Side-chain edits in a minibinder against a DUF6879 domain-containing protein

This site on a DUF6879 domain-containing protein mixes aromatic and aliphatic side chains with many acidic ones and a few basic ones. A binder must cover the nonpolar surface without cutting charged groups off from water or a partner. The candidate here is a 63-residue minibinder with two helices and a C-terminal loop.

Target sequence: MPLVPFEEITHLFAEFEHTAFRLETRRGYATDRAGERFQAFQRGFDPRPEPEHPWNVNVRDKAGQGAHFSRIRIVDEPPTDGQLFLIATAAGNVAAGEDIRVISRAVADSVGLPDYDFWLFDSRVLVRMHIDDTDTTTGVEVIEDPAAVLAACRARDTSWALAVPTAQVWAQVRPPV

Starting binder: MKLTRRQKSALARRSAAEFHKPKKQYAEVIERTGDPKDPEAERLARLMKFYGKIIADLYIRYA

The predicted pose of the binder on its target:
């Protein structure tokens, strides 16, 4: 499949009918590190929820239609700063209607999960993310081949069975109040 | 003029809706011609990219 710009698939976040699933595999993401929220987090400020952010409005909209977003985040032990930031921010996305869960790298490796990020829409459209060594998305492959889609569905189901809700992980790693 | 976050969300949803028509038309042109360099195919691809970028800019932090 040809590598295309991310912009060619962004409409799917509004158009999917039933499910949008993401596997996150990186130690961190360049777009997070570039942001003021991440830098404030490194200085000790927990990320504020953003209930009115266009992404979260869309998540609530899709939930109102009976559809939903879910994610599995592969996390190192101990989490990197980037992974810790994602664990801390997840509550805002969960409040909007996402179901975000964590699996350790050791467990993910033991069951042979993919080492690449993807979005899977309606168990039908697999979007494989191409992410370079600076953690920057450089393009995507849009894959509808049934065998590839089935493999992604199996990775989703395997990881989901082993993952824990992000709030449970945050409770373990959050500094005492 | 700066848009509110609710206006940005409406823009993203409208942009996704506007993406659908040229996407469908593009598939029809490719089915007919087999040629992604066909002038109409290229025009439709530019239109898709325009709307897709609006959505990308609005969602990038979380997508």

All structures and binding outcomes here are computer predictions, not measurements.

1. How does R61G, in the binder's C-terminal loop, compare with the starting design? Prediction: It ranks far better and becomes the current lead. Arg61 forms a salt bridge with target Glu50 but also sits near the positive charge of target Arg37. Glycine only grazes target Thr31 and Asp32, while binder Ile60 settles against Thr31. Relief of repulsion, perhaps helped by a more flexible backbone, seems to outweigh the lost salt bridge.

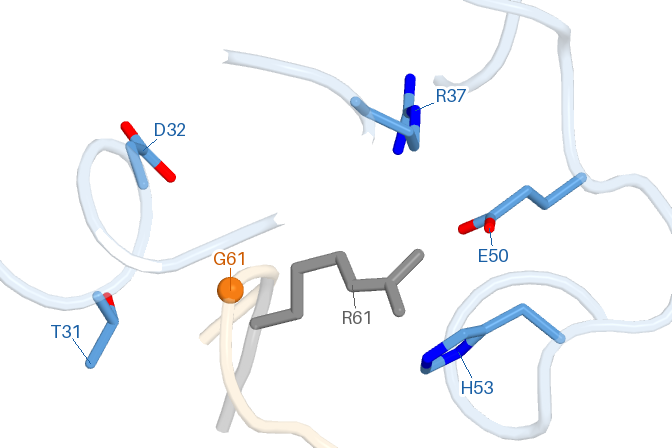
R61G, with the old side chain in gray, the new residue in orange, and target Thr31, Asp32, Arg37, Glu50 and His53 in blue. These views use one predicted model apiece and draw its polar contacts as dashes; the text follows the consensus of the predictions, so the two can differ.

2. What does F19L+K53F+L58P do across the two helices? Prediction: The mutant is a far poorer predicted binder than the current lead. The original Phe19 lies against target His11, Lys53 against target Glu7, and Leu58 against target Pro54. The mutant cannot be placed reliably, so its contacts are unknown. Proline lacks a backbone NH and may disrupt helix 2, but its effect cannot be separated from the others.

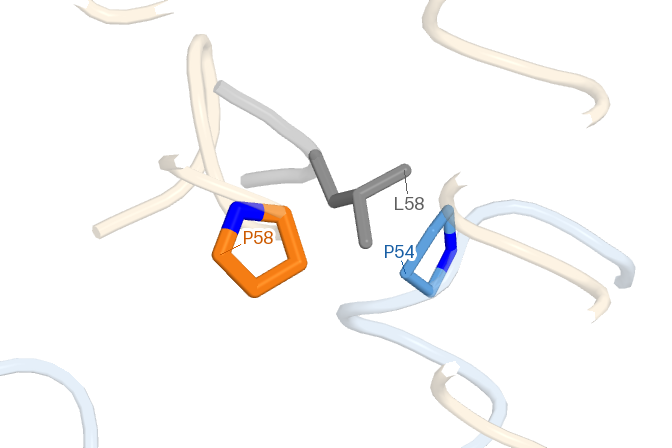
The L58P edit, shown with target Pro54.

3. How does K8Y fare in helix 1? Prediction: It ranks worse. Lys8 brushes target Pro54, whereas tyrosine finds no lasting partner. The binder shifts, gaining some contacts but losing those of Arg5 with target Glu52, Ser9 with target Val57, and Phe19 with target His11. The ring may be hard to accommodate in the original arrangement.

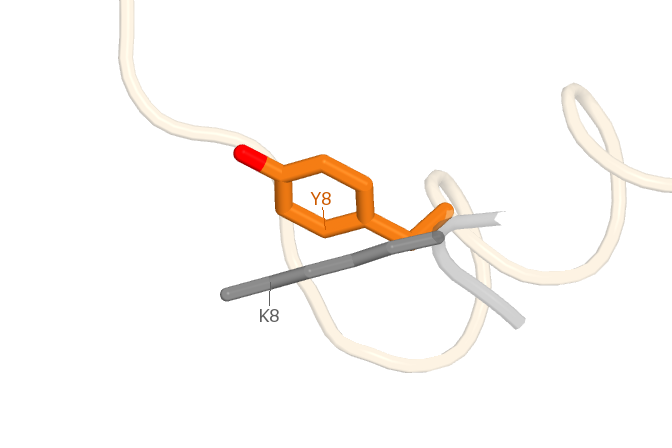
K8Y, with the old binder laid onto the new pose and no target residue near enough to draw.

4. What follows from A16T+L58F+G61N? Prediction: This mutant ranks far worse. Thr16, like alanine, makes only glancing contact. Phe58 keeps leucine's contact with target Pro54 and adds target His53, while Asn61 hydrogen-bonds to target Thr31. Meanwhile, binder Arg5 and Ser9 leave target Glu52 and Val57. The local gains may come at the expense of helix 1, though no single edit can be blamed.

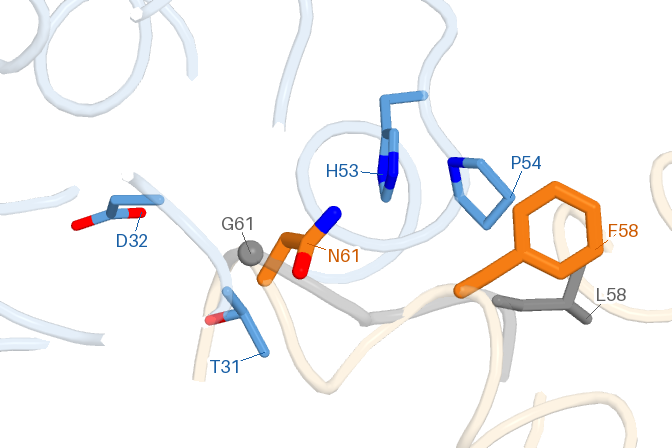
L58F and G61N among target Thr31, Asp32, His53 and Pro54.

5. Where does Y59V, at the end of helix 2, rank? Prediction: Far worse than the current lead. Tyr59 nestles among target Phe13, Pro54 and Trp55. Valine keeps Trp55 and meets target Phe6 but loses the others, and binder Gly52 and Ile55 part from target Thr10. A short, branched side chain probably cannot fill this hydrophobic patch as a ring does.

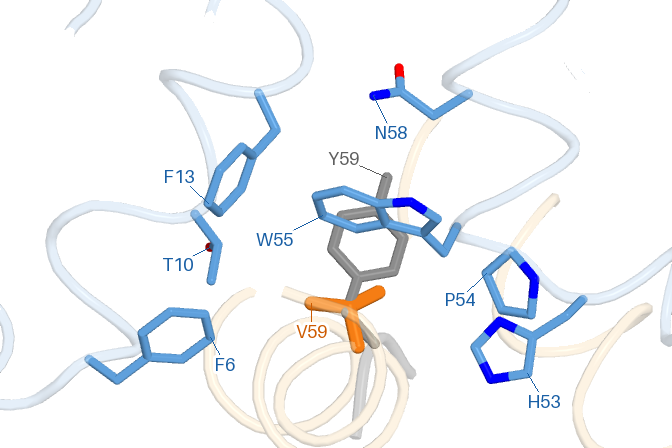
Y59V with nearby target residues, including Phe6, Phe13, Pro54 and Trp55.

6. What is the effect of I60H in the loop? Prediction: The result is a much poorer predicted binder. Both side chains rest on target Thr31, so that contact does not explain the drop. Elsewhere, helix 1 trades contacts and binder Gly52 loses its backbone hydrogen bond to target Thr10. A polar ring in place of an aliphatic chain may subtly unsettle the interface.

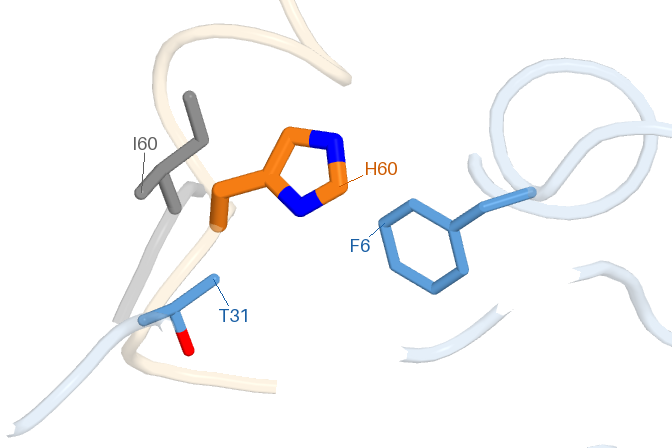
I60H beside target Phe6 and Thr31.

7. How does the charge reversal K8E compare? Prediction: It ranks better and is carried forward. Glu8 sits against target Pro54, which lysine only skims, and binder Arg5 and Ser9 gain contacts with target His53 and Pro54, respectively. No new salt bridge to the target appears. Glutamate may instead steady this very basic stretch of helix 1.

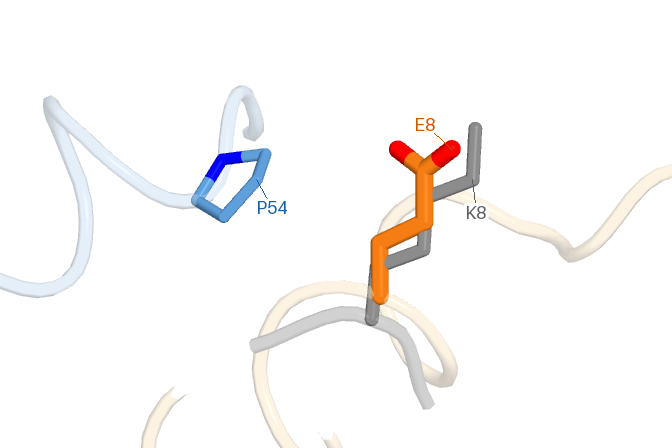
K8E next to target Pro54.

8. What happens with E8F at the same position? Prediction: The mutant ranks far worse. Phenylalanine reaches target His53 as well as Pro54, but the binder moves, pulling Arg5 off target Glu52 and His53, and Ser9 off Pro54. Together with K8Y, this suggests that an aromatic ring here displaces its neighbours, even when it finds contacts itself.

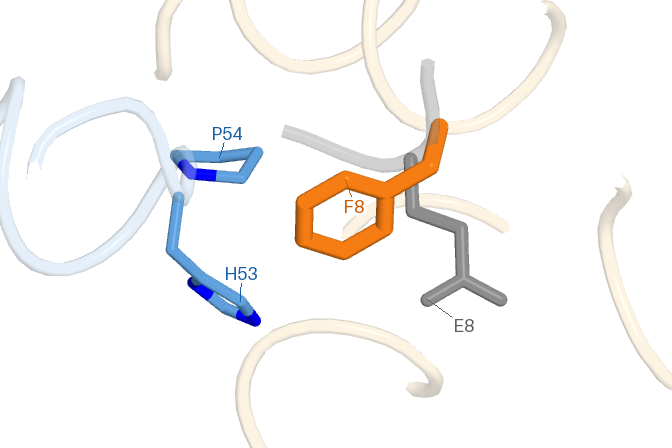
E8F near target His53 and Pro54, with the old binder laid onto the new pose.

9. How does helix 1 respond to R5E+F19L+H20S? Prediction: This is a poorer predicted binder. Arg5's salt bridge with target Glu50 gives way to neighbouring negative charges. Leu19 touches target His11 more lightly than phenylalanine does, and Ser20 loses histidine's faint contact with target Glu15. Repulsion at position 5 is a plausible cause, but it is not tested alone.

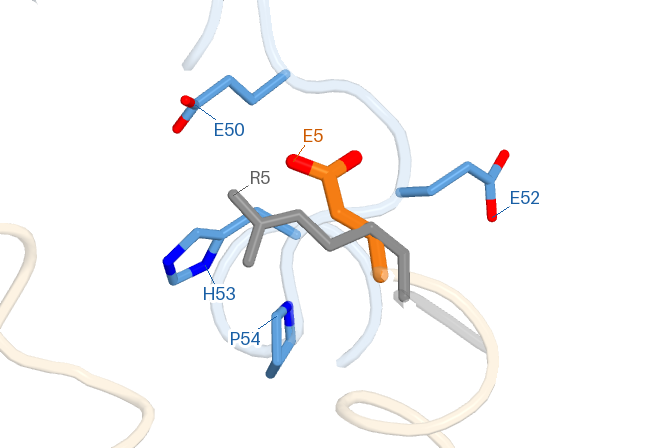
R5E facing target Glu50, Glu52, His53 and Pro54.

10. What does S9A+F19L+K23R do in the same helix? Prediction: It ranks better, and all three edits join the current lead. Each position keeps its target partners: Ala9 meets Pro54 and Val57, Leu19 meets His11, and Arg23 hydrogen-bonds to His11 and pairs with Glu15. Binder Arg6 gains a salt bridge to target Glu52, and binder Ala56 reaches target Phe6. All three new residues favor helices, which may help, but the credit cannot be divided.

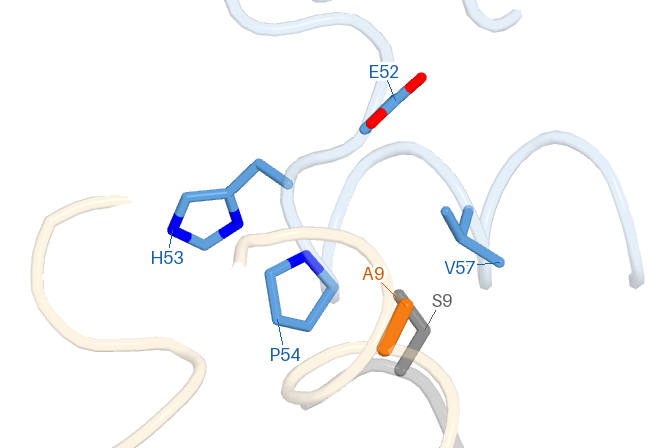
S9A with target Glu52, His53, Pro54 and Val57.

11. How does A16I, midway along helix 1, fare? Prediction: The ranking is about the same, and the edit is not kept. Isoleucine leans on target Ala14, which alanine scarcely reaches, but binder Ala9 loses target Pro54 and binder Leu19 loses target His11. The gain and losses may cancel.

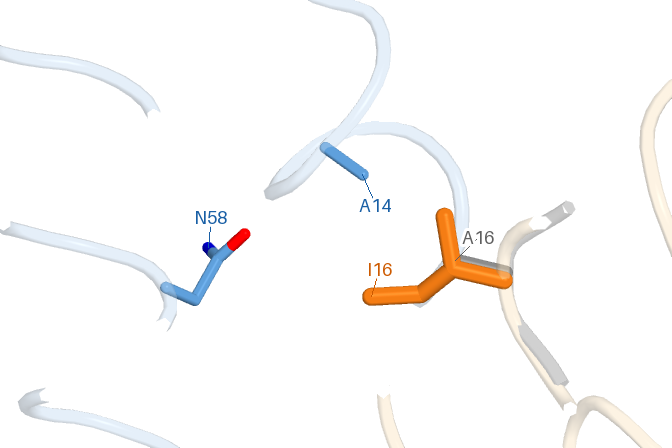
A16I near target Ala14 and Asn58.

12. What comes of R6L, near the binder's N-terminus? Prediction: It ranks about level with the current lead, which stays. Leucine preserves arginine's contact with target Glu52 but cannot form its salt bridge. That ion pair seems to add little, as is common when water competes for the charges.

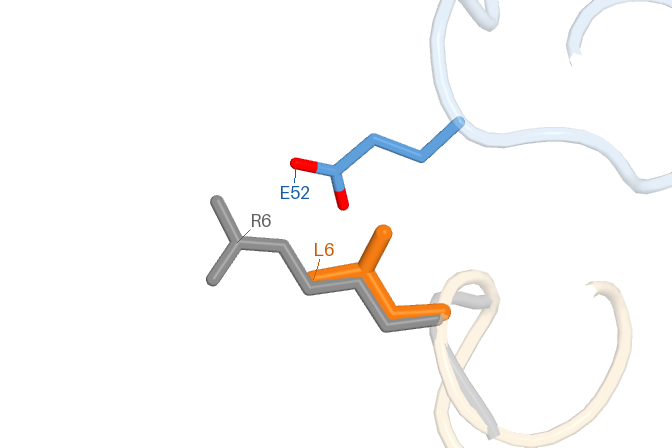
R6L beside target Glu52.

13. What does Y59F, which removes a hydroxyl, change? Prediction: The mutant is a comparable predicted binder, and Tyr59 is retained. Phenylalanine holds target Phe13, Pro54 and Trp55 and also reaches Asn58. Set beside Y59V, this implies that the ring matters and the hydroxyl is dispensable.

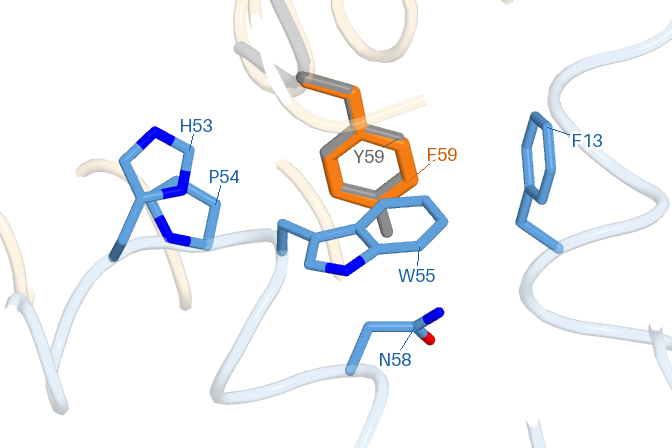
Y59F among target Phe13, His53, Pro54, Trp55 and Asn58.

14. Where does A16L rank? Prediction: About even with the current lead, so Ala16 remains. Like isoleucine, leucine firms up the light contact with target Ala14 while binder Ala9 slips from target Pro54. This position apparently has room for a larger aliphatic group but gains nothing from it.

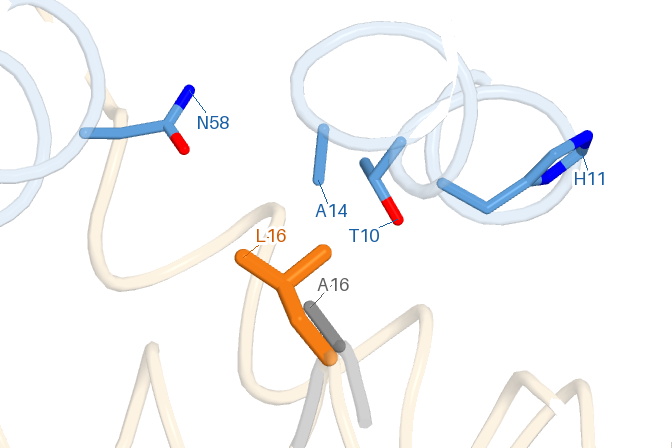
A16L with target Thr10, His11, Ala14 and Asn58.

15. How does A16T+R23N+I60S compare? Prediction: It ranks worse. Thr16 sits closer against target Ala14, but the short, neutral Asn23 loses arginine's hydrogen bond to target His11 and salt bridge to target Glu15. Binder Leu19 also leaves His11, and Ser60 only grazes target Thr31, where isoleucine rests. The losses at position 23, position 60 or both could be responsible.

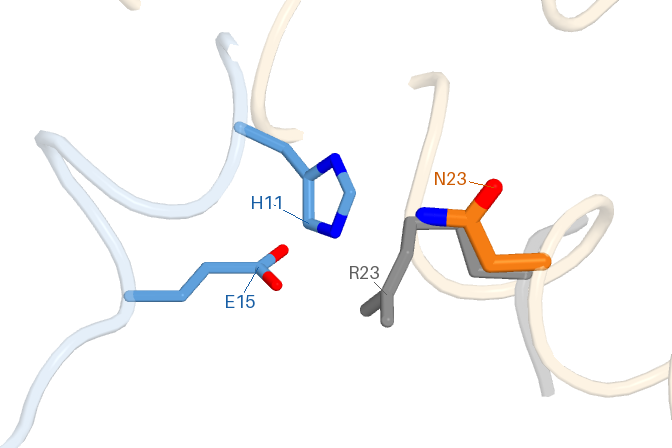
R23N opposite target His11 and Glu15.

16. What is the effect of P22A in helix 1? Prediction: The mutant is a better predicted binder and becomes the current lead. Neither residue holds a stable contact with the target, and binder Ala9 loses target Pro54, so the contacts do not explain the gain. Removing proline may regularize the helix beside binder Arg23.

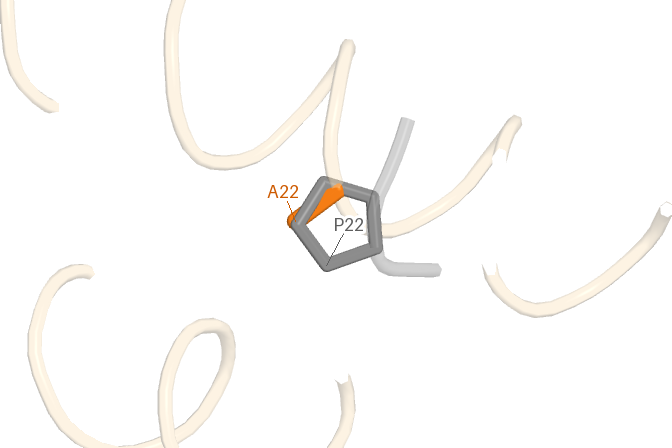
P22A, with no target residue close enough to draw.

17. What does Y62E do in the loop? Prediction: The ranking hardly moves, and Tyr62 stays. Tyrosine hydrogen-bonds to target Arg37 and Glu50 and lies against target His53, Trp55 and Asn93. Glutamate keeps Trp55 and the backbone hydrogen bond to target Arg71, gains a hydrogen bond to Asn93, and approaches the like charge of target Glu98. The retained and new contacts may make up for the lost ring.

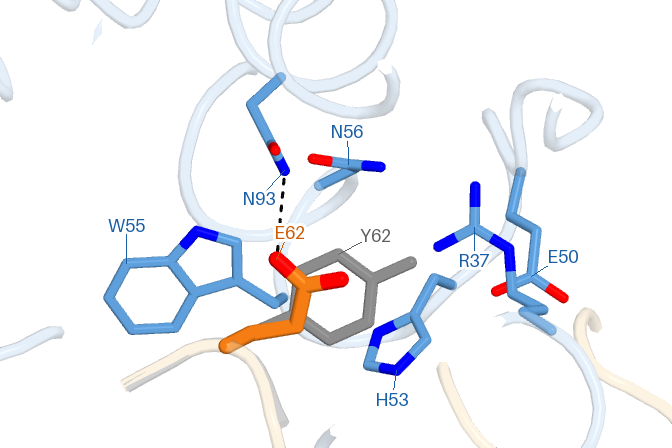
Y62E amid target Arg37, Glu50, His53, Trp55, Asn56 and Asn93.

18. How does Y59K fare? Prediction: It ranks far worse and is set aside. Lysine gives up tyrosine's contacts with target Phe13, Pro54 and Trp55 and merely brushes target His53. The binder repositions, and its Arg5 loses the salt bridge to target Glu50. Burying a charge in this hydrophobic patch is probably too costly.

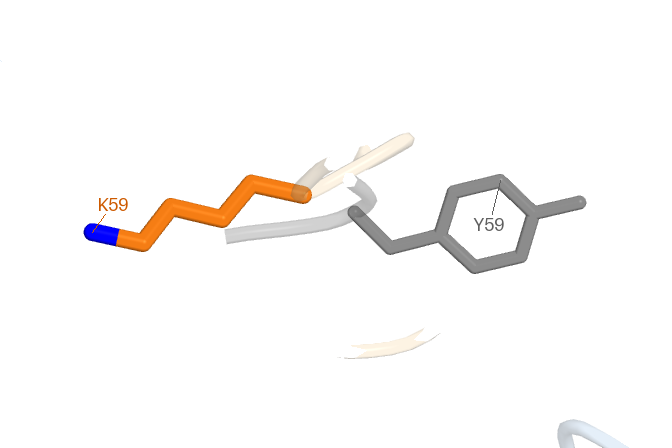
Y59K, with the old binder laid onto the new pose and no target residue within drawing range.

The best design overall is mutant 16, which carries K8E+S9A+F19L+P22A+K23R+R61G. It is a far better predicted binder than the start, and its interface is modelled with confidence.

Final binder: MKLTRRQEAALARRSAAELHKARKQYAEVIERTGDPKDPEAERLARLMKFYGKIIADLYIGYA

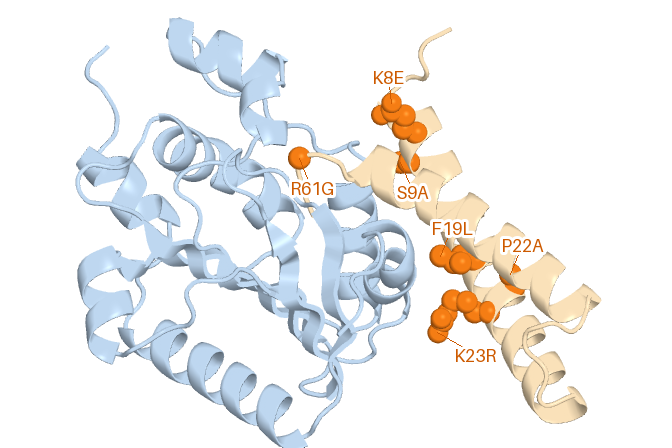
The final complex, with the target in pale blue, the binder in pale orange, and side chains that differ from the start as orange spheres.

Against this target, the predictions most clearly favor an aromatic ring at binder position 59, either tyrosine or phenylalanine, set among target Phe13, Pro54 and Trp55. In the adjoining loop they favor isoleucine at 60, against target Thr31, and glycine at 61. The backbone of binder residues 62 and 63 hydrogen-bonds to target Arg71, Arg22 and Trp119, although position 63 is never varied.

Along helix 1, they favor glutamate at 8, beside target Pro54, and alanine over proline at 22. Evidence from combined edits also supports arginine at 5 for target Glu50, and arginine at 23 for target His11 and Glu15, accompanied by binder Ala9 and Leu19. Positions 6, 16 and 62 tolerate the single edits tried. The predictions argue against valine or lysine at 59, histidine at 60, arginine at 61 near target Arg37, aromatic rings at 8 and, less certainly, proline at 58.